A minibinder for the NUDIX enzyme MutT

Our target is MutT from Actinopolymorpha, an 8-oxo-dGTP pyrophosphatase of the NUDIX family. The site is made mostly of strands and loops, and we approach it with a three-helix binder of 64 residues. Every structure and effect here comes from a prediction model, with no binding measured.

The target sequence: MPGSRIRSAVRLLVVDPLDRLLLFHANPGREPAAGFWFCPGGGVQAGESPLRAAARELREETGLEVDPEHMRGPVWTRRHVVPVGGVEDASAAANGGGTGNAGNAGNPESREDLLDQREQFFVYRAPNTPAIHAIGDPWSARDGHQVYRWWSRRDLEAGPADAAVFAPRRLPELFPEILAGRWEDPPRDVGV

The starting binder: MSKKELVFEILDLIWQSDNETKWKLKPIIDEVAGKPLKSPFEIGKLSKEQLEEVYKRFRKELGL

Co-folded model of the target and the binder:
């Protein structure tokens, strides 16, 4: 299949009893230098529904015992298209976990070898605030530990104290609808 | 298997792996590449022979 390969993934909006959002941090060694705050999640396995993938990833990353019926969503979608290989050196500099922007200056239809990552976001209201013992991604973790933080609405609105960014960028703007339990059907595309 | 197909098959194996497993997979890529890669998306810069070796070792590591 020339052109692109679709990758299905799920992301988890995990909200604790204090209305704080769990975000993981990764620094892939490129811009922005301070890295990214992003929702836990991972790929959908063959034969697995997105909802079951969300429950599995939540359990793996937080240790919470999760009934898939208590997941809500999908509440948001996000699409991330990444050039793969040495098609263009400028495109290689845009590679990164969940944050690359595929805005090529040329004609996108003439581009081949694209990874089309399609994310669906699910909400889980946790009954407690678990301690996170997840192993971090080897391309961004230095010591194997997953860097994480529980972010209040106010902290999200203030943003990271350093130059890190949220993925999706609109996370602070969009989080209030998650707290309110109100979101669009079909789910909104939340951008990069 | 073409170079393009190898790249996508390798990326698929990475994306379906949990982080603990990824810590076993990354050293394979780095050894075959001869240097640490900054992200998995850089595997497309490897030669077809290098990609074939990565794919072979991935399948062995994953029990496939």
């Amino acid at each position: 299949m020339p052109g692109s390969r679709i990758r299905s993934a799920v992301r988890l909006l995990v909200v604790d009893p204090l209305d704080r959002l769990l975000l993981f941090h990764a620094n892939p060694g490129r811009e922005p230098a301070a890295g990214f705050w992003f929702c836990p999640g991972g790929g959908v396995q063959a034969g697995e529904s997105p909802l079951r993938a969300a429950a599995r990833e939540l359990r793996e990353e937080t240790g919470l015992e999760v009934d898939p019926e208590h997941m809500r969503g999908p509440v948001w979608t996000r699409r991330h298209v990444v050039p793969v290989g040495g098609v263009e050196d400028a495109s290689a500099a845009a590679n990164g976990g969940g944050t690359g922007n595929a805005g090529n200056a040329g004609n996108p239809e003439s581009r081949e070898d694209l990874l089309d990552q399609r994310e669906q976001f699910f909400v889980y209201r946790a009954p407690n605030t678990p301690a996170i013992h997840a192993i971090g991604d080897p391309w961004s973790a230095r010591d194997g530990h997953q860097v994480y933080r529980w972010w209040s609405r106010r902290d999200l609105e203030a943003g990271p104290a350093d130059a890190a960014v949220f993925a999706p960028r609109r996370l602070p703007e969009l989080f209030p609808e998650i707290l309110a339990g109100r979101w669009e059907d079909p789910p909104r595309d939340v951008g990069v | 298997m073409s170079k393009k197909e190898l790249v996508f098959e390798i990326l698929d194996l990475i994306w379906q792996s949990d982080n603990e497993t990824k810590w076993k997979l990354k050293p394979i890529i780095d050894e075959v590449a001869g240097k640490p890669l900054k992200s998995p998306f850089e595997i497309g810069k490897l030669s077809k022979e290098q990609l074939e070796e990565v794919y072979k070792r991935f399948r062995k590591e994953l029990g496939l």

The binder's first helix lies against the target's R5, R7, V84 and D113. Its second follows the target loop from I135 to W139, and its third reaches the target's V82, L115 and W139. We compare each mutant with the working design, the best so far.

We begin with K4T+V7K, which is a better predicted binder. In the first helix, K4 gives up its salt bridge to the target's D113, but threonine hydrogen-bonds there instead. The new K7 takes over the salt bridge and hydrogen-bonds to the backbone of the target's V84, where valine only packed. The acid probably benefits from having both partners. These mutations enter the working design.

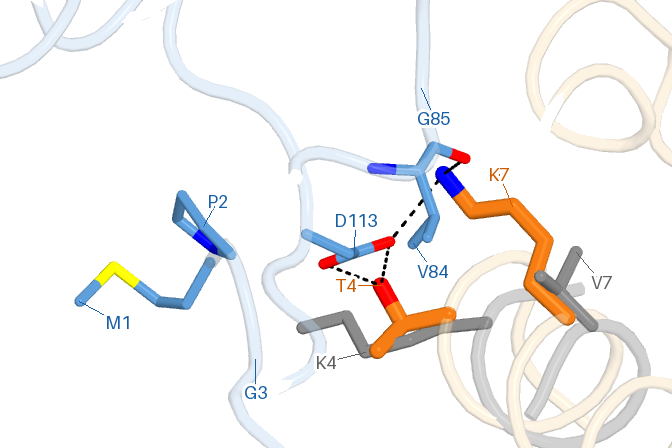
K4T+V7K near the target's V84 and D113, with old side chains in gray, new ones in orange and target residues in blue. The close-ups each come from a single predicted structure, whose polar contacts are dashed; the text goes by what most predictions agree on, which may be fewer bonds.

K22Q+K45N ranks worse. In the second helix, glutamine packs on the target's P138 as lysine did, and in the third, N45 picks up the target's G85. Elsewhere, the binder's D12 loses its salt bridge to the target's R7. Removing positive charge near the target's D137 may also matter.

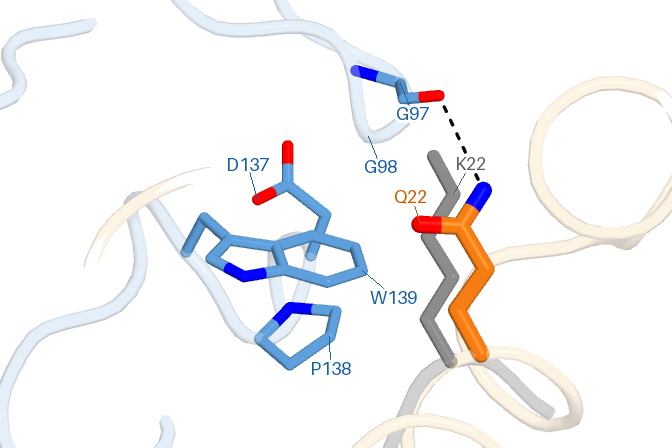
K22Q beside the target's D137, P138 and W139.

P40E+F41W is predicted to diminish binding. Both third-helix positions keep their target partners: W139 for residue 40, and V82, V84 and L115 for residue 41. The larger ring finds nothing new, and glutamate may suit a tryptophan surface less well than proline does.

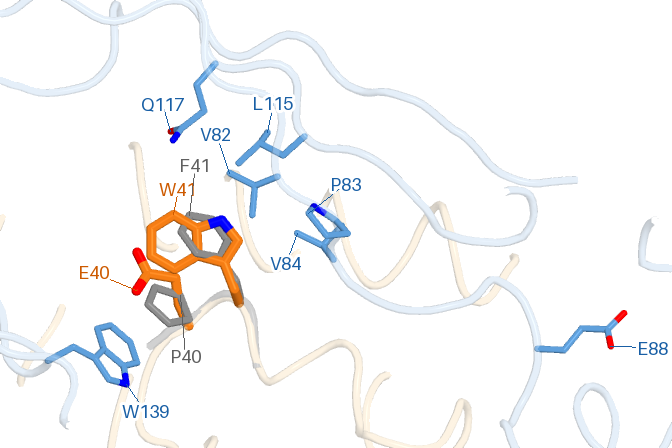
P40E+F41W with the target's V82, V84, L115 and W139.

With F8H+L37I+G44D, predicted affinity is lower. The first helix's F8 was nestled among the target's G3, S4, R5, D113 and L114, whereas histidine only grazes the target's V84, and the binder shifts position. Loop residue I37 packs on the target's W139, and D44 finds no stable partner. The lost phenylalanine packing is the likeliest cause.

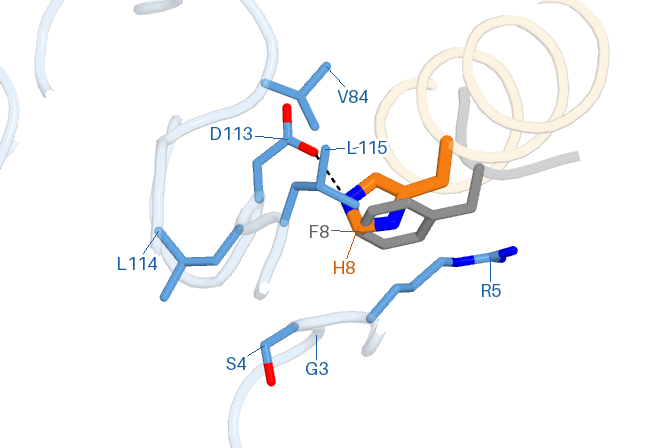
F8H near the target's G3, S4, R5, D113 and L114.

K22Q+F41L is inferior by the score. Q22 rests on the target's P138 and W139. Leucine keeps the target's V82, lets go of V84 and L115, and forms a backbone-to-backbone hydrogen bond with G85. The binder's D12 again loses its salt bridge. K22Q is common to both mutants showing that loss, so it is a suspect.

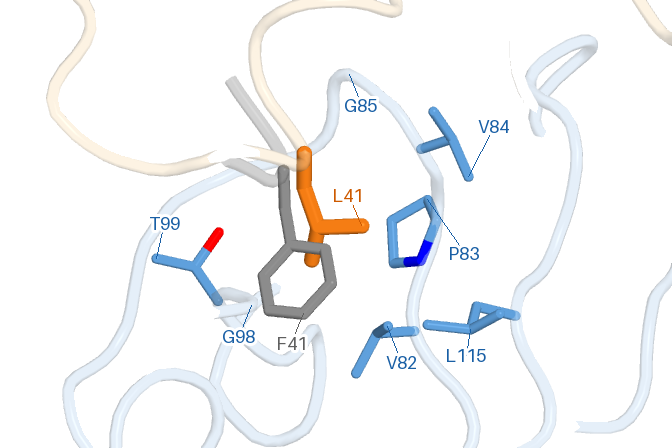
F41L beside the target's V82, V84, G85 and L115.

T4Y+L37W+E42Q makes a poorer predicted binder. Tyrosine packs on the target's D113 but lacks threonine's hydrogen bond, and the binder's F8 slips off the target's G3 and S4. W37 adds a backbone hydrogen bond to the target's W139, while position 42 stays out of contact. A bulky ring at position 4 may unsettle this end of the helix.

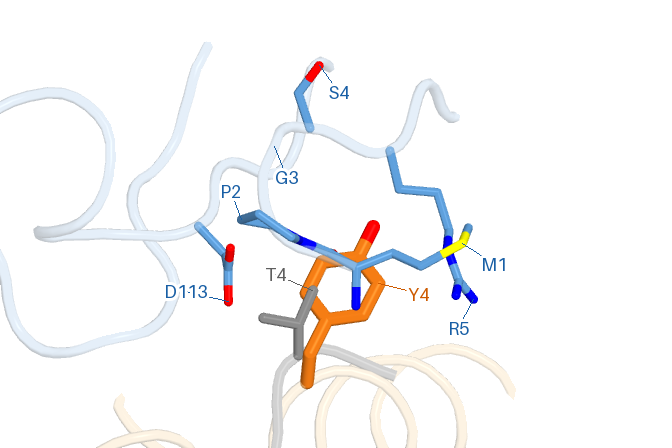
T4Y with the target's M1 through R5 and D113.

W15Q+K38N+P40Y ranks worse. In the first helix, W15 covered the target's R7, A9 and G43, and glutamine retains only R7. Position 38, in the loop, remains peripheral, and Y40 meets the target's W139 as proline did. Either the smaller footprint or the loss of proline's rigidity could be responsible.

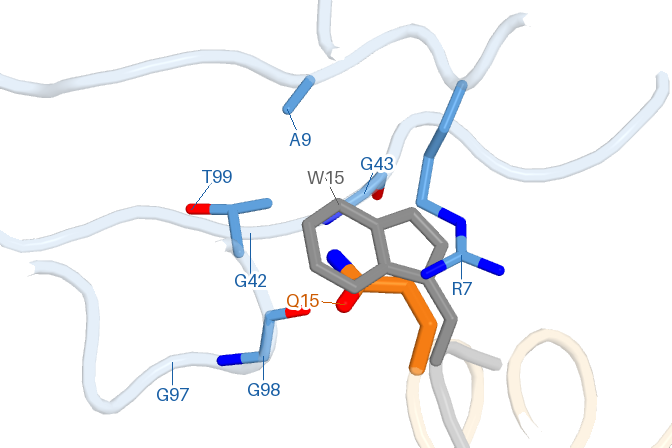
W15Q near the target's R7, A9 and G43.

Predicted affinity is also lower for K7F+F8H. Phenylalanine at position 7 packs on the target's V84, but its side chain can supply neither lysine's hydrogen bond nor its salt bridge to the target's D113. H8 touches the target's R5 and L115, abandoning much of the old packing. Both changes plausibly loosen the first helix's hold.

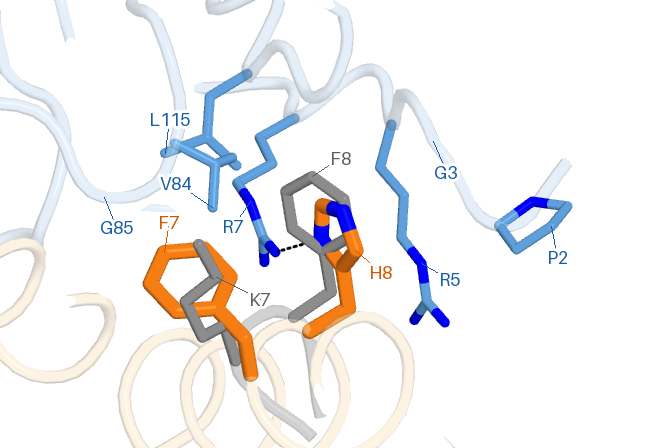
K7F+F8H with the target's G3, R5, V84 and L115.

F8E+Q16E+E42Y is a far poorer predicted binder. E8 forms a salt bridge with the target's R5, but gives up the packing on G3, S4, D113 and L114. E16 merely brushes the target, and Y42 makes no lasting contact. A charge pair appears to be a poor substitute for a well-seated ring.

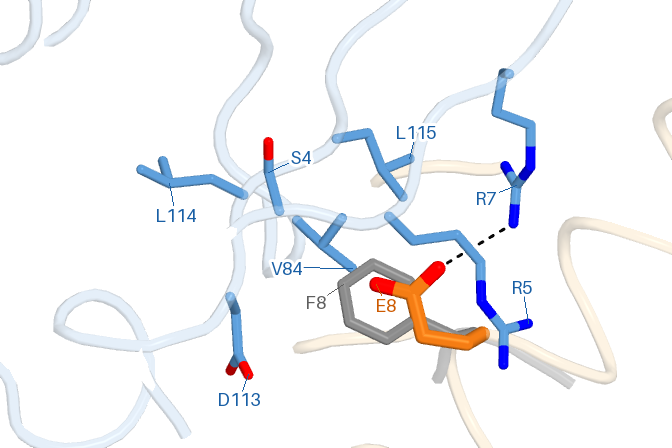
F8E beside the target's S4, R5, R7 and L114.

W15D+E42Q ranks about the same. Aspartate sheds tryptophan's contacts with the target's A9 and G43 but forms a salt bridge to its R7, while the binder's D12 loses that same pairing. Q42 remains uninvolved. So position 15 can do without a large ring, perhaps when charge compensates. We keep the working design.

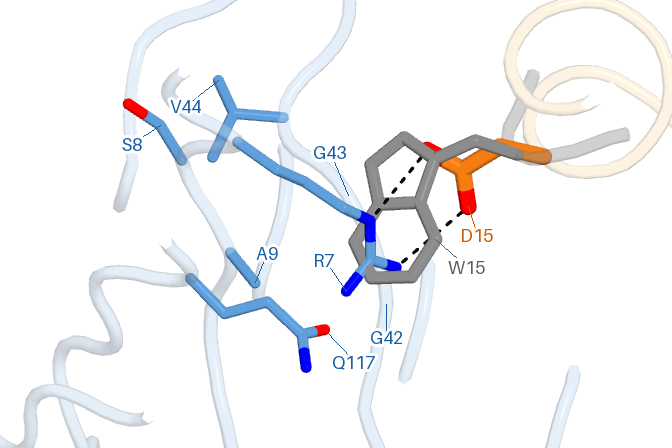
W15D near the target's R7, A9 and G43.

F8M+P40K is inferior by the score. Methionine reaches the target's R5, D113 and L115 but misses G3, S4 and L114, and K40 stays against the target's W139. A flexible hydrophobic chain may not reproduce the fit of a flat ring, though the proline is gone too.

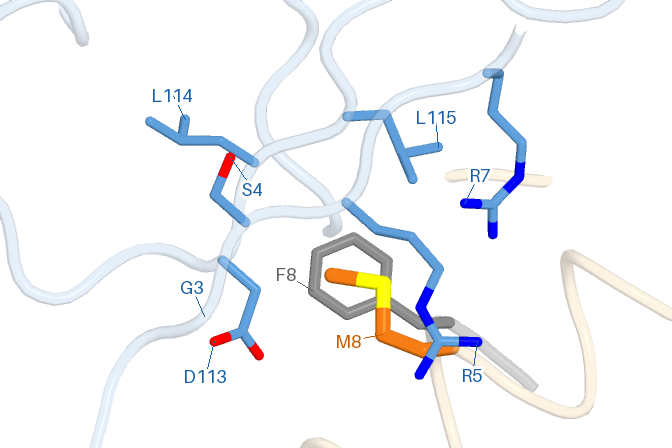
F8M with the target's G3, S4, R5, D113 and L115.

I29L+L37V+K38E leaves predicted affinity essentially unchanged. In the second helix, L29 draws back from the target's W139. In the loop, V37 makes a backbone hydrogen bond to that tryptophan, and E38 pairs with the target's R142. Gains and losses may cancel, and we carry none forward.

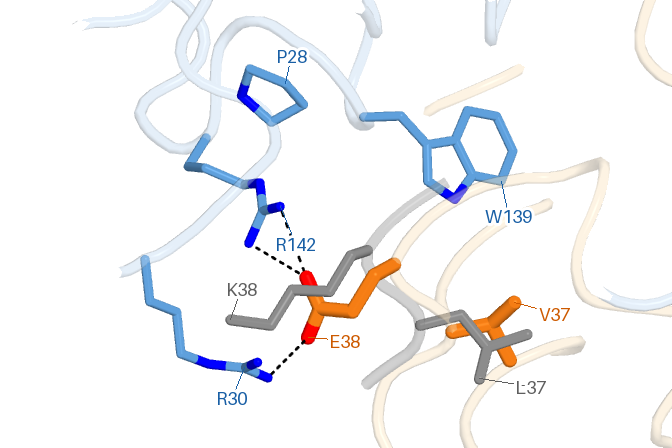
L37V+K38E near the target's W139 and R142.

L11F+S39E+E42D is predicted to diminish binding. The first helix's F11 packs on the target's V84, just as leucine did. Loop residue E39 gains a salt bridge to the target's R30, which D42 just grazes. The binder's W15 loses the target's A9 and G43, but the contacts offer no clear explanation.

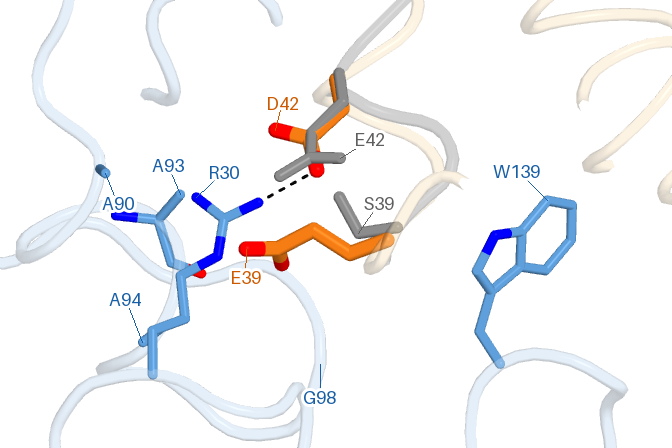
S39E+E42D beside the target's R30 and W139.

F8V+K22G ranks far worse. Of phenylalanine's target partners, valine keeps only R5, and G22 hardly reaches the target's P138. The binder's I14 also comes off the target's W139. Side chains shrink on both main helices, and glycine tends to destabilize a helix, which together may explain the large drop.

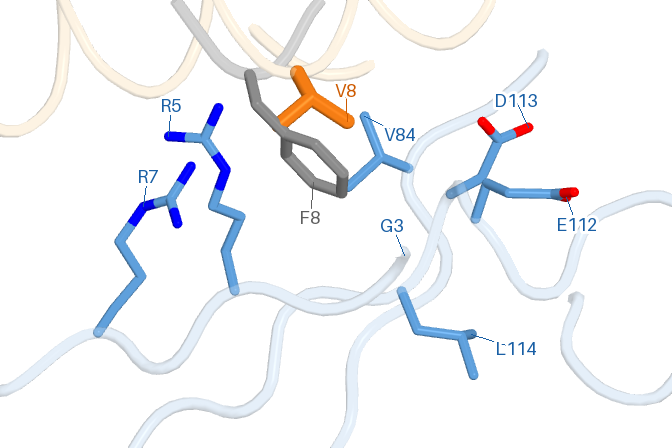
F8V near the target's G3, R5, D113 and L114.

For F8Y+L37I+P40S, predicted affinity is lower. Tyrosine preserves phenylalanine's packing and hydrogen-bonds to the target's backbone at G3, S4 and L114. I37 makes a backbone hydrogen bond to the target's W139, and S40 still touches it. These contacts do not explain the decline; burying a hydroxyl or losing proline might carry a cost.

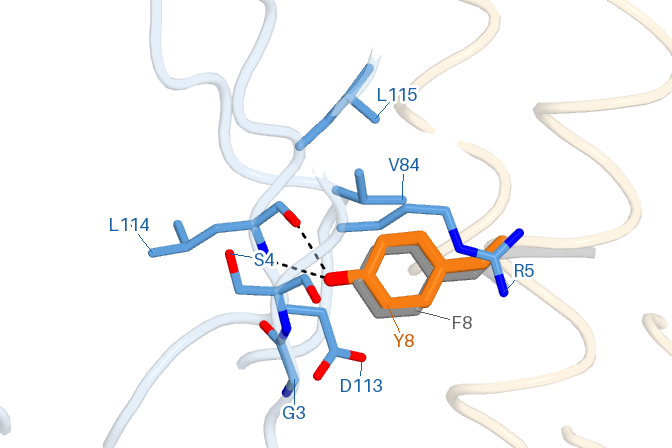
F8Y with the target's G3, S4, R5, D113 and L114.

K26V+I29V+S39V is a poorer predicted binder. In the second helix, V26 still meets the target's P138 and W139, but V29 recedes from W139. V39 moves onto that ring as the binder's P40 leaves it. The shorter side chains may cradle this loop less well, and valine is a weak helix former.

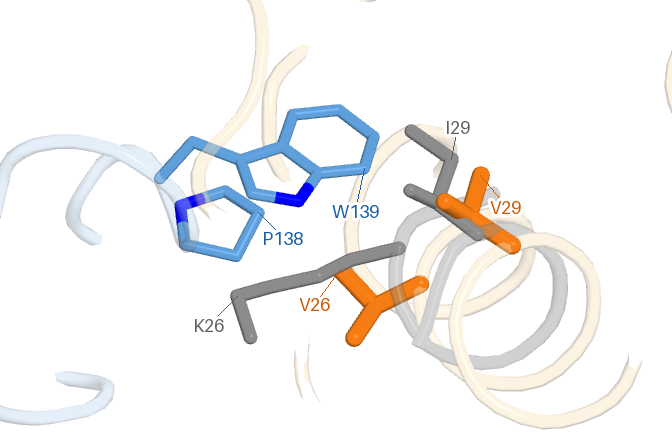
K26V+I29V against the target's P138 and W139.

W23Y+L37T+F41L is predicted to boost binding. In the second helix, Y23 keeps tryptophan's packing on the target's I135 and P138 and its hydrogen bond to the G136 backbone, losing only G144. T37 hydrogen-bonds to the target's W139, which leucine scarcely touched. L41 again trades some packing for a backbone hydrogen bond with the target's G85. Since F41L ranked worse alongside K22Q, context seems to matter, and we cannot credit any single mutation. This becomes the working design.

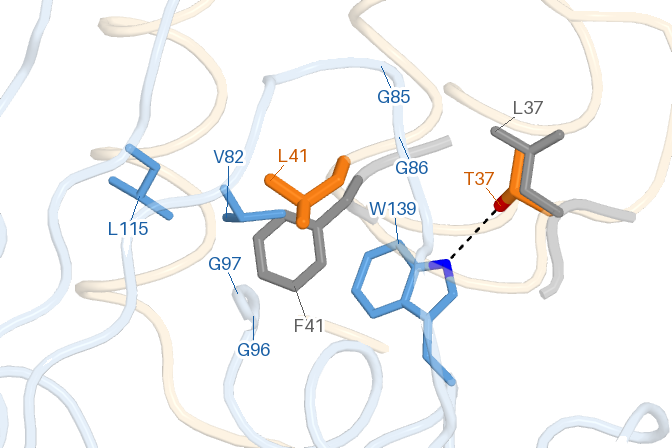
L37T+F41L with the target's V82, G85, L115 and W139.

N19D+G44E is far inferior by the score, and the model cannot place the binder with confidence. In the working design, the second helix's N19 packs on the target's I135, G136 and D137 and hydrogen-bonds to the I135 backbone. Aspartate lacks the amide donor and would bring negative charge near the target's D137. Glutamate at 44 might also crowd the target's V84 and G85, so the cause remains uncertain.

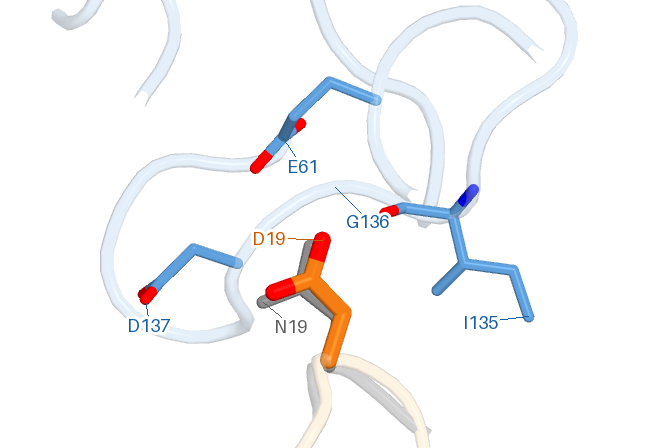
N19D, laid onto the earlier design's pose, near the target's I135, G136 and D137.

The best design overall is therefore K4T+V7K+W23Y+L37T+F41L. It is a far better predicted binder than the start, and its interface is modelled with confidence.

Its sequence: MSKTELKFEILDLIWQSDNETKYKLKPIIDEVAGKPTKSPLEIGKLSKEQLEEVYKRFRKELGL

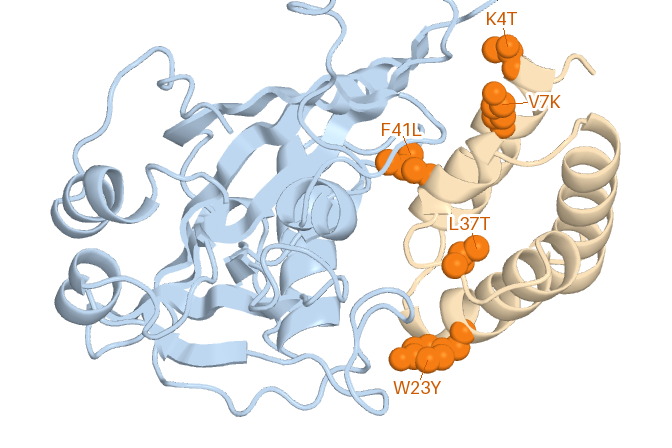
The final complex, with the target in pale blue, the binder in pale orange and side chains that differ from the start as orange spheres.

So what does this target want? Our mutations came in groups, so the lessons are inferences. On the first helix, the predictions favor phenylalanine at 8, packed among the target's G3, S4, R5 and L114; every mutant replacing it ranks worse. They also favor a small hydrogen-bonding residue at 4 and lysine at 7, both serving the target's D113. Position 15, facing the target's R7, accepts tryptophan or aspartate.

Along the target's I135 to W139 loop, the predictions favor a neutral amide at binder position 19, lysines at 22 and 26, and a hydrogen-bonding aromatic at 23. The target's W139 is well served by the binder's I29, T37 and P40, and its V82 by a moderately sized hydrophobic residue at 41.

The predictions argue against shrinking or charging binder position 8, removing the lysine at 22 or the proline at 40, and placing acids at 19 and 44. An extra salt bridge at the edge of the site brings no clear predicted gain.